# Reading an Acidic, Greasy Surface with a Nanobody

Some protein surfaces ask a binder to do two opposing things at once. This one, on a bacterial DUF4375 domain-containing protein, sets greasy phenylalanines and a leucine among a crowd of glutamates and aspartates. The greasy part wants to be covered and kept from water, while the acids want partners of opposite charge or hydrogen bonds. A side chain that suits one may be wasted, or repelled, a few ångströms away.

The binder is a nanobody, a single antibody domain that reaches its target mainly through three loops, CDR1, CDR2 and CDR3. Changes were tried in rounds, each made on the best design so far, the baseline. The poses and rankings below are a structure prediction model's opinion of the interface; nothing here was measured in a lab. Residues are numbered sequentially along each chain, not by an antibody scheme.

Target sequence: MITESTIERVLARLESGRDDFAVEIQDFAEAQPFLMSYLTNEETEAFTEEEREFLLFGALVIYQSVTDQLVEPGVADVAQISAAEEANYVILQGTKGNFRDRLTPFFEQSPQEDLLAFVEDMLVADEEDAITKEGREPLFVTLKTVVDVLT

Starting nanobody: EVQLVESGGGLVRAGGSLRLSCAASLRILNKPGVTMGWFRQDPGKEREFVAAILLFLETTSYPDSVKGRFTISKDNARNAVYLQMNNLKPEDTAVYYCAVSYKSSRDPADYKYWGQGTQVTVSS

The predicted pose of the binder on its target:
């Protein structure tokens, strides 16, 4: 299980402005080319530009938390990504209520509670208009899929 | 709250260049979902969009009037955004403002925090 302290260390480093994000994103893309394709394909054009930034930022935090605390994960392939996404949408479609209520089964069914808490917190942060209400659930499923295939 | 301070304005001859700087009080240049923009204003007129940068991935936007002449960029080391203005024309004369928004936009009404402005004067 990836710990909160690992996630906080990675966040602090990325938000400090000392690292070159282009290099960090390139390293991620080279390590996980099919995940990068998943996160940047034409279907993500349904997200706003701001939402796509949160998607890449969140995925980078997940990837770096895994490599920081564990070993380099194997390359996730298209079939693994597709299957994980489908499973996550099945879970989501069985839920009711507000955004936080709809996340309960994801937390109950995953050992990665701290990574899921990071994703939830990022998506409900108090930054005005950065993430639309309509985008929250698809962004969560996309990032949950990243968690699933990297852990 | 973000505080913004512009600098680099001044008097320049037509065809010349200036680089404006906007320093931010908080580390926002590496946060997703944050846009910094430049606007300009003549006395008695509405603020006009000049440039914007979506800071995390550095996606830029320009109106046709400045495209090819102006370039917006960020400098993480100095926590600042720059506006490089080349081939300046008398009609570029204005007070230039930097601003921050949490959505990509050309509309000044969408920008939440504003600097005090810096004067740019282009003589013929």
């Amino acid at each position: 299980m990836i710990t909160e302290s690992t996630i906080e260390r990675v966040l602090a480093r990325l938000e400090s402005g000392r690292d070159d994000f282009a290099v960090e994103i390139q390293d991620f893309a080279e390590a996980q080319p099919f995940l990068m394709s998943y996160l940047t394909n034409e279907e993500t054009e349904a997200f706003t530009e701001e939402e796509r930034e949160f998607l890449l930022f969140g995925a980078l935090v997940i990837y770096q938390s895994v490599t920081d605390q564990l070993v380099e994960p194997g390359v996730a392939d298209v079939a693994q990504i597709s299957a994980a996404e489908e499973a996550n949408y099945v879970i989501l479609q069985g839920t009711k209520g507000n955004f936080r209520d709809r996340l309960t089964p994801f937390f109950e069914q995953s050992p990665q509670e701290d990574l899921l808490a990071f994703v939830e917190d990022m998506l409900v942060a108090d930054e005005e208009d950065a993430i639309t209400k309509e985008g929250r659930e698809p962004l969560f499923v996309t990032l949950k899929t990243v968690v699933d295939v990297l852990t | 709250e973000v505080q913004l301070v512009e600098s680099g304005g001044g008097l320049v001859r037509a065809g010349g260049s200036l680089r404006l700087s906007c320093a931010a009080s908080l580390r926002i240049l590496n946060k997703p979902g944050v846009t910094m923009g430049w606007f300009r204003q003549d006395p008695g007129k509405e603020r006009e969009f000049v440039a914007a940068i979506l800071l995390f991935l550095e996606t830029t936007s320009y109106p046709d009037s400045v495209k090819g002449r102006f370039t917006i960029s960020k400098d993480n080391a100095r926590n600042a955004v720059y506006l490089q203005m080349n081939n300046l024309k008398p009609e570029d004369t204005a007070v230039y403002y930097c601003a921050v928004s949490y959505k990509s936009s050309r509309d000044p009404a969408d920008y939440k925090y504003w600097g005090q402005g810096t004067q740019v004067t282009v003589s013929s």

## Where the loops begin

In the starting model, CDR1 laid the binder's Asn30 against the target's Phe21 and Pro32 against Glu53, Phe54 and Phe57. In CDR2, Leu54 sat on Glu49 and Glu53, while Phe56 covered a greasy patch around Phe21 and Phe57. CDR3 added a backbone hydrogen bond from Ser104 to Glu50 and a salt bridge from Lys112 to Glu128.

## Across all three loops

Round 1 combined p.Gly33Asp + p.Phe56Leu + p.Tyr102Leu. Gly33 had made a backbone hydrogen bond to the target's Glu53, Phe56 had packed on Phe21, Ile25, Glu53, Leu56 and Phe57, and Tyr102 had rested on Glu127. The trio ranked far worse, and the baseline stayed put. The model no longer placed any of the three residues with confidence. An aspartate facing Glu53 would put like charges together, a plausible cause, but the round cannot separate the three changes.

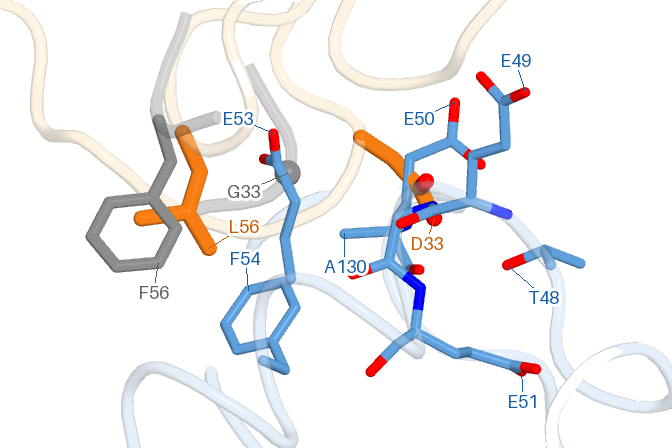
p.Gly33Asp and p.Phe56Leu near the target's Glu53 and Phe54, with the old side chains gray, the new ones orange and the target's residues blue. Only one of the repeated predictions is pictured each time, with dashes for its possible hydrogen bonds; a bond that most other predictions lack is treated as absent in the text.

Round 2 combined p.Asn30Tyr + p.Leu57Phe + p.Tyr102Leu. Asn30 had packed on the target's Phe21, Leu57 had both packed on Glu53 and hydrogen-bonded to it through its backbone, and Tyr102 had touched Glu127. This set was strongly disfavored by the calculation and was dropped. Again the three positions lost a dependable placement. Two of the changes added bulk and one removed an aromatic ring, so the fault could lie with any of them.

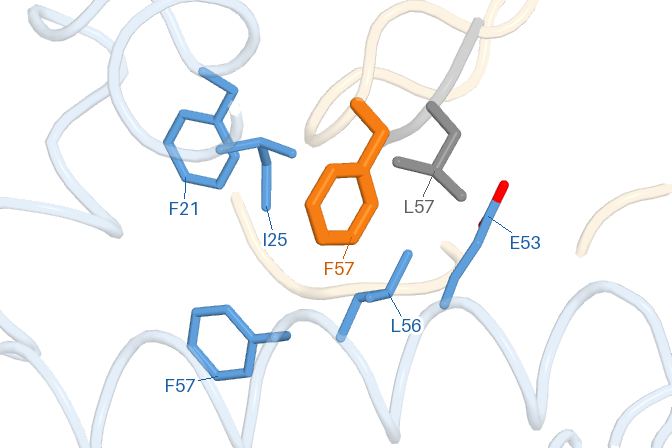
p.Leu57Phe in CDR2, near the target's Phe21, Glu53 and Phe57.

## The acidic ridge under CDR2 and CDR3

Round 3 tested p.Leu54Arg alone. Leu54 had packed on the target's Glu49 and Glu53, a greasy side chain among acids. Predicted affinity was higher, and the arginine joined the baseline. In the model it formed salt bridges with Glu50 and Glu53, and the binder's Lys103 now packed on Glu50, although Leu57 gave up its backbone hydrogen bond to Glu53. Opposite charge is the likely reason for the gain.

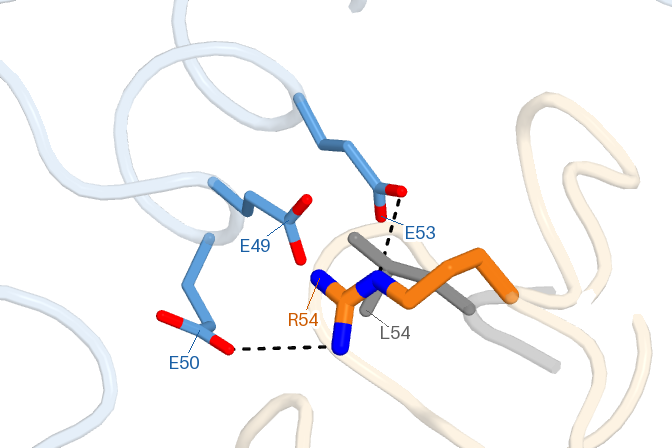
p.Leu54Arg beside the target's Glu49, Glu50 and Glu53.

Round 4 tested p.Ser104Pro. In the new baseline, Ser104 hydrogen-bonded to the target's Glu49 through its side chain and to Glu50 through its backbone. The variant fell far behind in the prediction, so serine stayed. Confidence in the pose was lost. Proline has no hydroxyl group and no backbone N–H, so it probably could not replace what serine had offered.

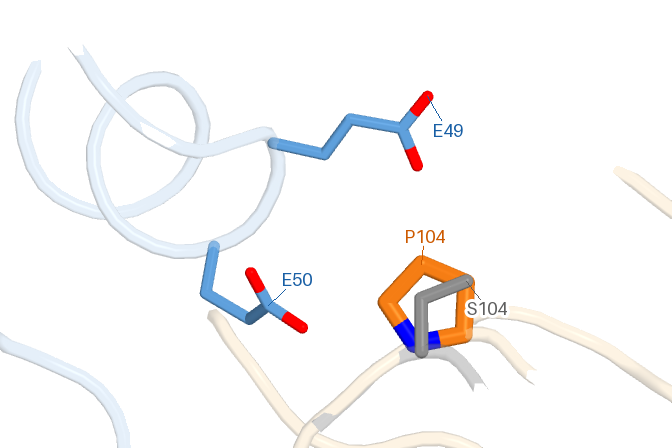
p.Ser104Pro in CDR3, facing the target's Glu49 and Glu50.

Round 5 combined p.Phe56Glu + p.Leu57Tyr + p.Ser104Asp. Phe56 still covered the target's Phe21, Ile25, Glu53, Leu56 and Phe57; Leu57 only grazed Ile25, Glu53 and Leu56; Ser104 kept its two hydrogen bonds. The modelled interface deteriorated badly, and the baseline was unchanged. None of the new side chains had a trustworthy position. Two added negative charges near an acidic surface are a reasonable suspect, though the tyrosine cannot be cleared.

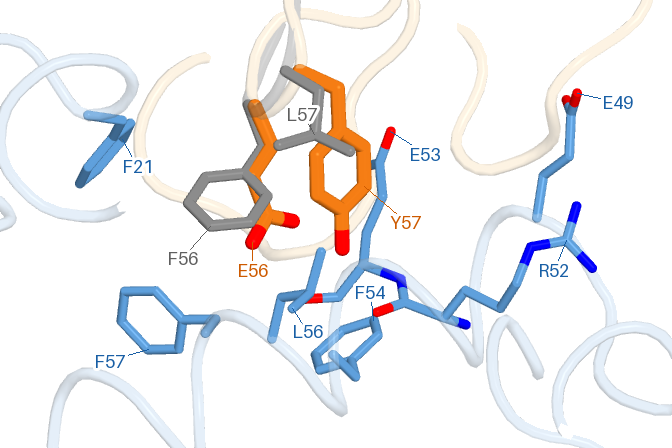
p.Phe56Glu and p.Leu57Tyr over the target's Phe21, Glu53 and Phe57.

## The edge by Glu128

Round 6 tested p.Tyr102Arg. Tyr102 now packed on the target's Glu128. The variant ranked worse, and tyrosine was kept. The arginine did find a salt bridge, with Asp126, but the binder's Lys103 lost its packing on Glu50. One new ion pair apparently did not repay what was disturbed; the contacts offer no fuller explanation.

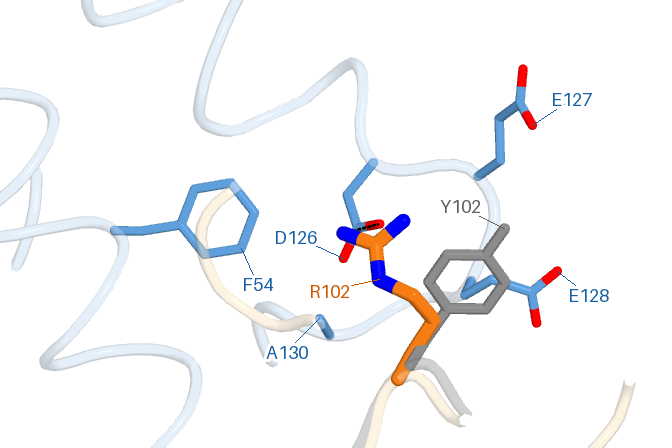
p.Tyr102Arg near the target's Asp126, Glu127 and Glu128.

Round 7 tested p.Tyr102Asp at the same spot, where Tyr102 lay on the target's Glu128. This too came out behind in the prediction and was set aside. The aspartate still packed on Glu128 but sat close to Asp129, and Lys103 again left Glu50, while the binder's Arg27 gained a hydrogen bond to the backbone of Ser16. Repulsion between like charges probably contributed.

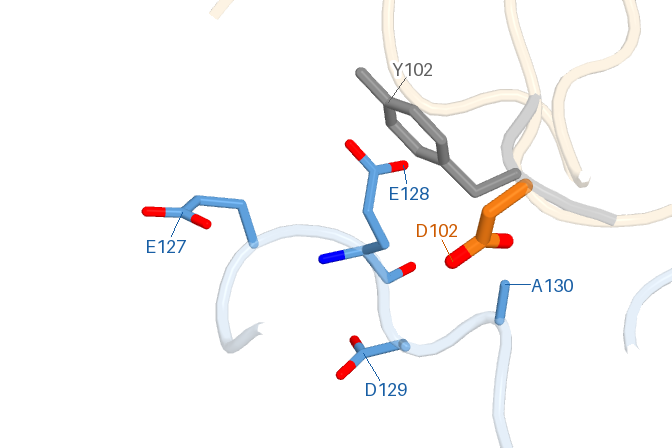
p.Tyr102Asp near the target's Glu128 and Asp129.

## The CDR2 tip and the greasy patch

Round 8 tested p.Arg54Gly. Arg54 had held salt bridges with the target's Glu50 and Glu53. Predicted affinity was much lower, so the arginine remained. The pose became uncertain. Glycine has no side chain with which to answer the acids, which is the simplest reading.

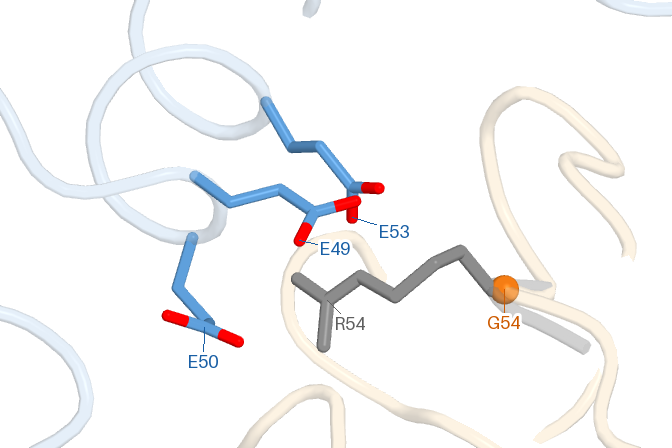
p.Arg54Gly at the target's Glu49, Glu50 and Glu53.

Round 9 tested p.Phe56Leu by itself. Phe56 had spread across the target's Phe21, Ile25, Glu53, Leu56 and Phe57. The modelled interface improved greatly, and leucine entered the baseline. It touched fewer residues, namely Phe21, Glu53 and Phe57, while the neighboring Leu57 began packing on Phe21. Asn30 left Phe21 and Lys103 left Glu50. Contact counting would not have foretold this; perhaps a smaller greasy side chain simply fits better.

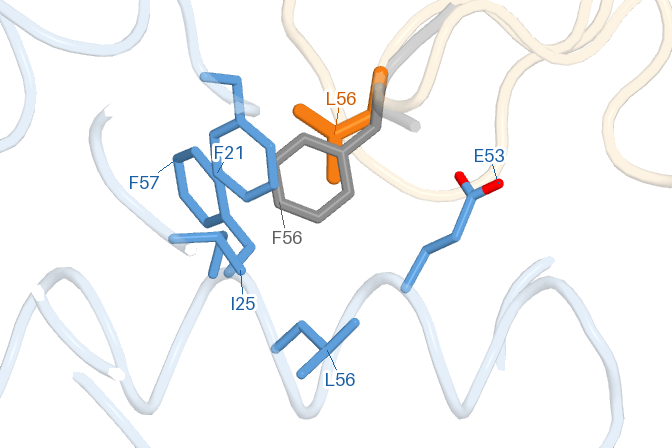
p.Phe56Leu over the target's Phe21, Glu53 and Phe57.

## CDR1 against the phenylalanines

Round 10 tested p.Asn30Tyr. Asn30 now packed on the target's Glu15. The variant was disfavored by the calculation, and asparagine stayed. Yet the tyrosine packed on Leu14, Phe21 and Phe57 and hydrogen-bonded to the backbone of Phe21, and the binder's Arg54 regained its salt bridge with Glu50. The one listed loss was the salt bridge between Lys112 and Glu128. That may have mattered, but the contacts do not settle it.

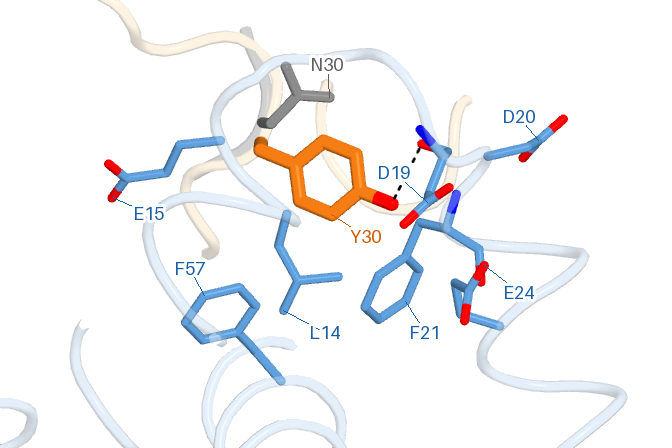
p.Asn30Tyr near the target's Leu14, Glu15, Phe21 and Phe57.

Round 11 tested p.Pro32Tyr. Pro32 had packed on the target's Glu53, Phe54 and Phe57. The variant ranked far worse and was not kept. Tyrosine held all three contacts and added Met122, while Asn30 exchanged its packing on Glu15 for a hydrogen bond to the backbone of Leu14. Arg54 gained a salt bridge with Glu50, and Leu57 lost its packing on Glu53. The larger side chain may be too bulky here, though the contacts alone do not show it.

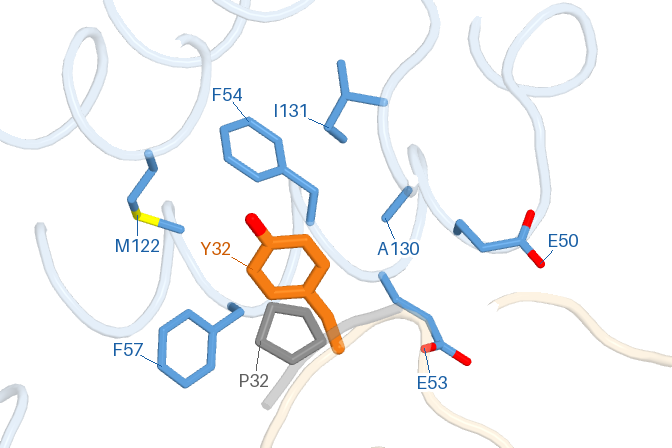
p.Pro32Tyr near the target's Glu53, Phe54, Phe57 and Met122.

Round 12 combined p.Leu29Gln + p.Lys31Arg + p.Tyr102Phe. Neither Leu29 nor Lys31 had a steady contact with the target, while Tyr102 packed on Glu128. The set came out ahead in the prediction, and all three changes were carried forward. Gln29 packed on Ser16 and Gly17, Arg31 just brushed Glu53, and Phe102 stayed on Glu128. Around them, Arg27 packed on Glu15 and Asn30 hydrogen-bonded to the backbone of Leu14 and Asp19, while Asn30, Leu57 and Asn76 each lost a packing contact. A polar side chain may suit the Ser16–Gly17 loop, but credit belongs to the set.

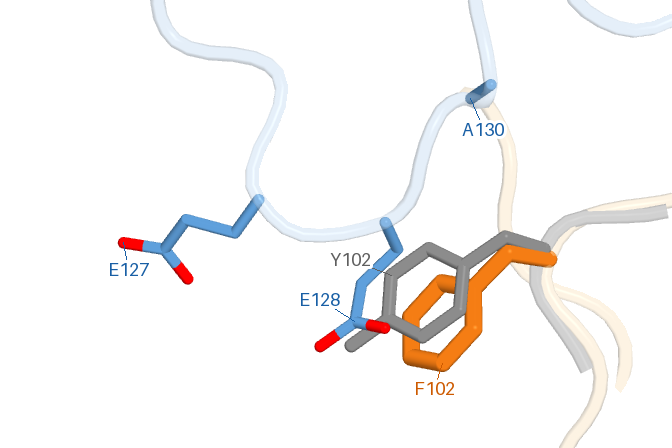
p.Tyr102Phe in CDR3, near the target's Glu127 and Glu128.

## CDR2 and CDR1 revisited

Round 13 tested p.Leu56Phe. Leu56 packed on the target's Phe21, Glu53 and Phe57. Predicted affinity was far lower, and leucine held its place. The phenylalanine kept those contacts and added Leu56 of the target, but Arg27 left Glu15 and Gln29 left Ser16 and Gly17. The extra bulk may have cost CDR1 its footing.

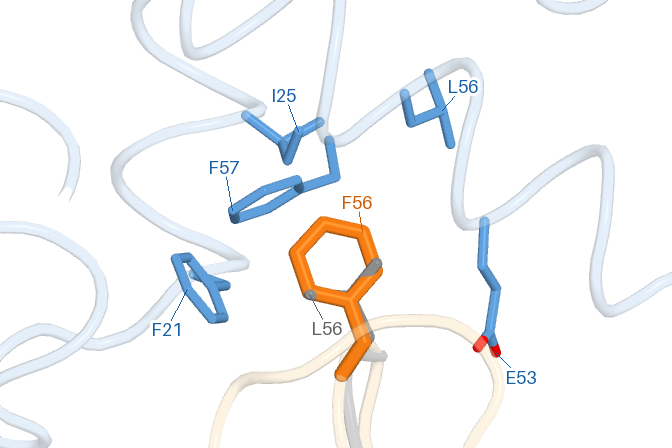
p.Leu56Phe over the target's Phe21, Glu53, Leu56 and Phe57.

Round 14 tested p.Pro32Gly. Pro32 still packed on the target's Glu53, Phe54 and Phe57. The modelled interface deteriorated sharply, so proline remained. No reliable pose survived. Glycine offers no side chain to cover the phenylalanines and is more flexible, either of which could explain the drop.

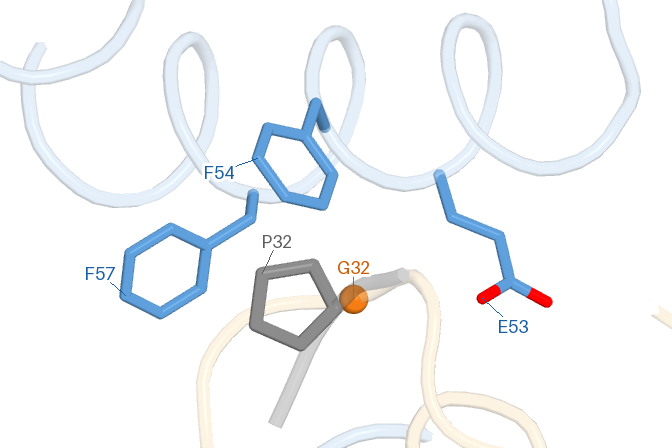
p.Pro32Gly at the target's Glu53, Phe54 and Phe57.

Round 15 tested p.Arg54Gly in the updated baseline, where Arg54 packed on the target's Glu50 and formed salt bridges with Glu50 and Glu53. The variant ranked worse, and arginine stayed. Glycine made no steady contact with the target, so the lost charge pairing is again the likely reason.

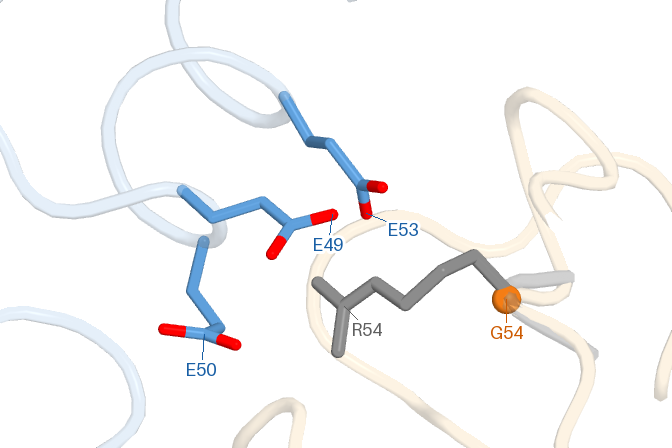
p.Arg54Gly beside the target's Glu49, Glu50 and Glu53.

The best design overall was therefore the one from round 12, predicted to be far better than the start. It carries p.Leu29Gln + p.Lys31Arg + p.Leu54Arg + p.Phe56Leu + p.Tyr102Phe.

Final nanobody: EVQLVESGGGLVRAGGSLRLSCAASLRIQNRPGVTMGWFRQDPGKEREFVAAIRLLLETTSYPDSVKGRFTISKDNARNAVYLQMNNLKPEDTAVYYCAVSFKSSRDPADYKYWGQGTQVTVSS

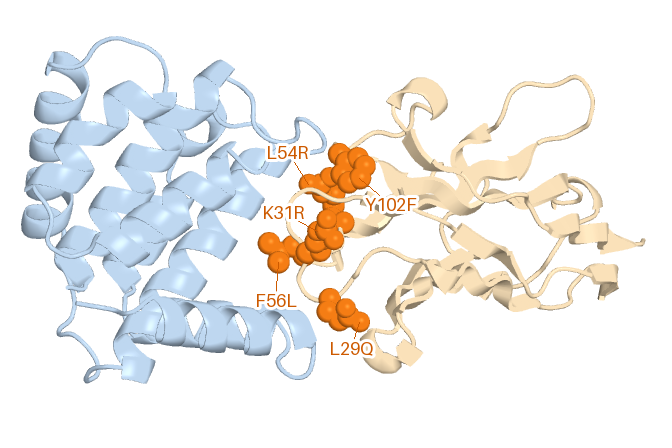
The whole final complex, with the target pale blue, the nanobody pale orange and the side chains that differ from the start shown as orange spheres.

## What this target wants from a binder

The predictions favor a binder that answers the acids with positive charge and covers the phenylalanines with compact, greasy side chains. At position 54, arginine facing the target's Glu50 and Glu53 is the clearest case: it beat leucine, and glycine fell behind it twice. At 56, leucine over Phe21 and Phe57 is favored over the larger phenylalanine in both directions of the swap. At 32, proline is favored over both a bulkier tyrosine and a bare glycine.

Position 104 favors serine, which can hydrogen-bond to Glu49 and Glu50, over proline. Position 30 favors asparagine over tyrosine, for reasons the contacts leave open. At 102, an uncharged aromatic resting on Glu128 is favored over arginine or aspartate, so positive charge is not welcome everywhere. Whether phenylalanine is better there than tyrosine is unsettled, as is the separate worth of Gln29 and Arg31, because those three changes arrived together.

What to avoid, on this evidence, is extra bulk at 32 or 56 and the loss of the side chain at 32 or 54. New acids near the target's own are a poor bet: aspartate at 102 ranked worse alone, while those at 33, 56 and 104 were tried only in failing combinations.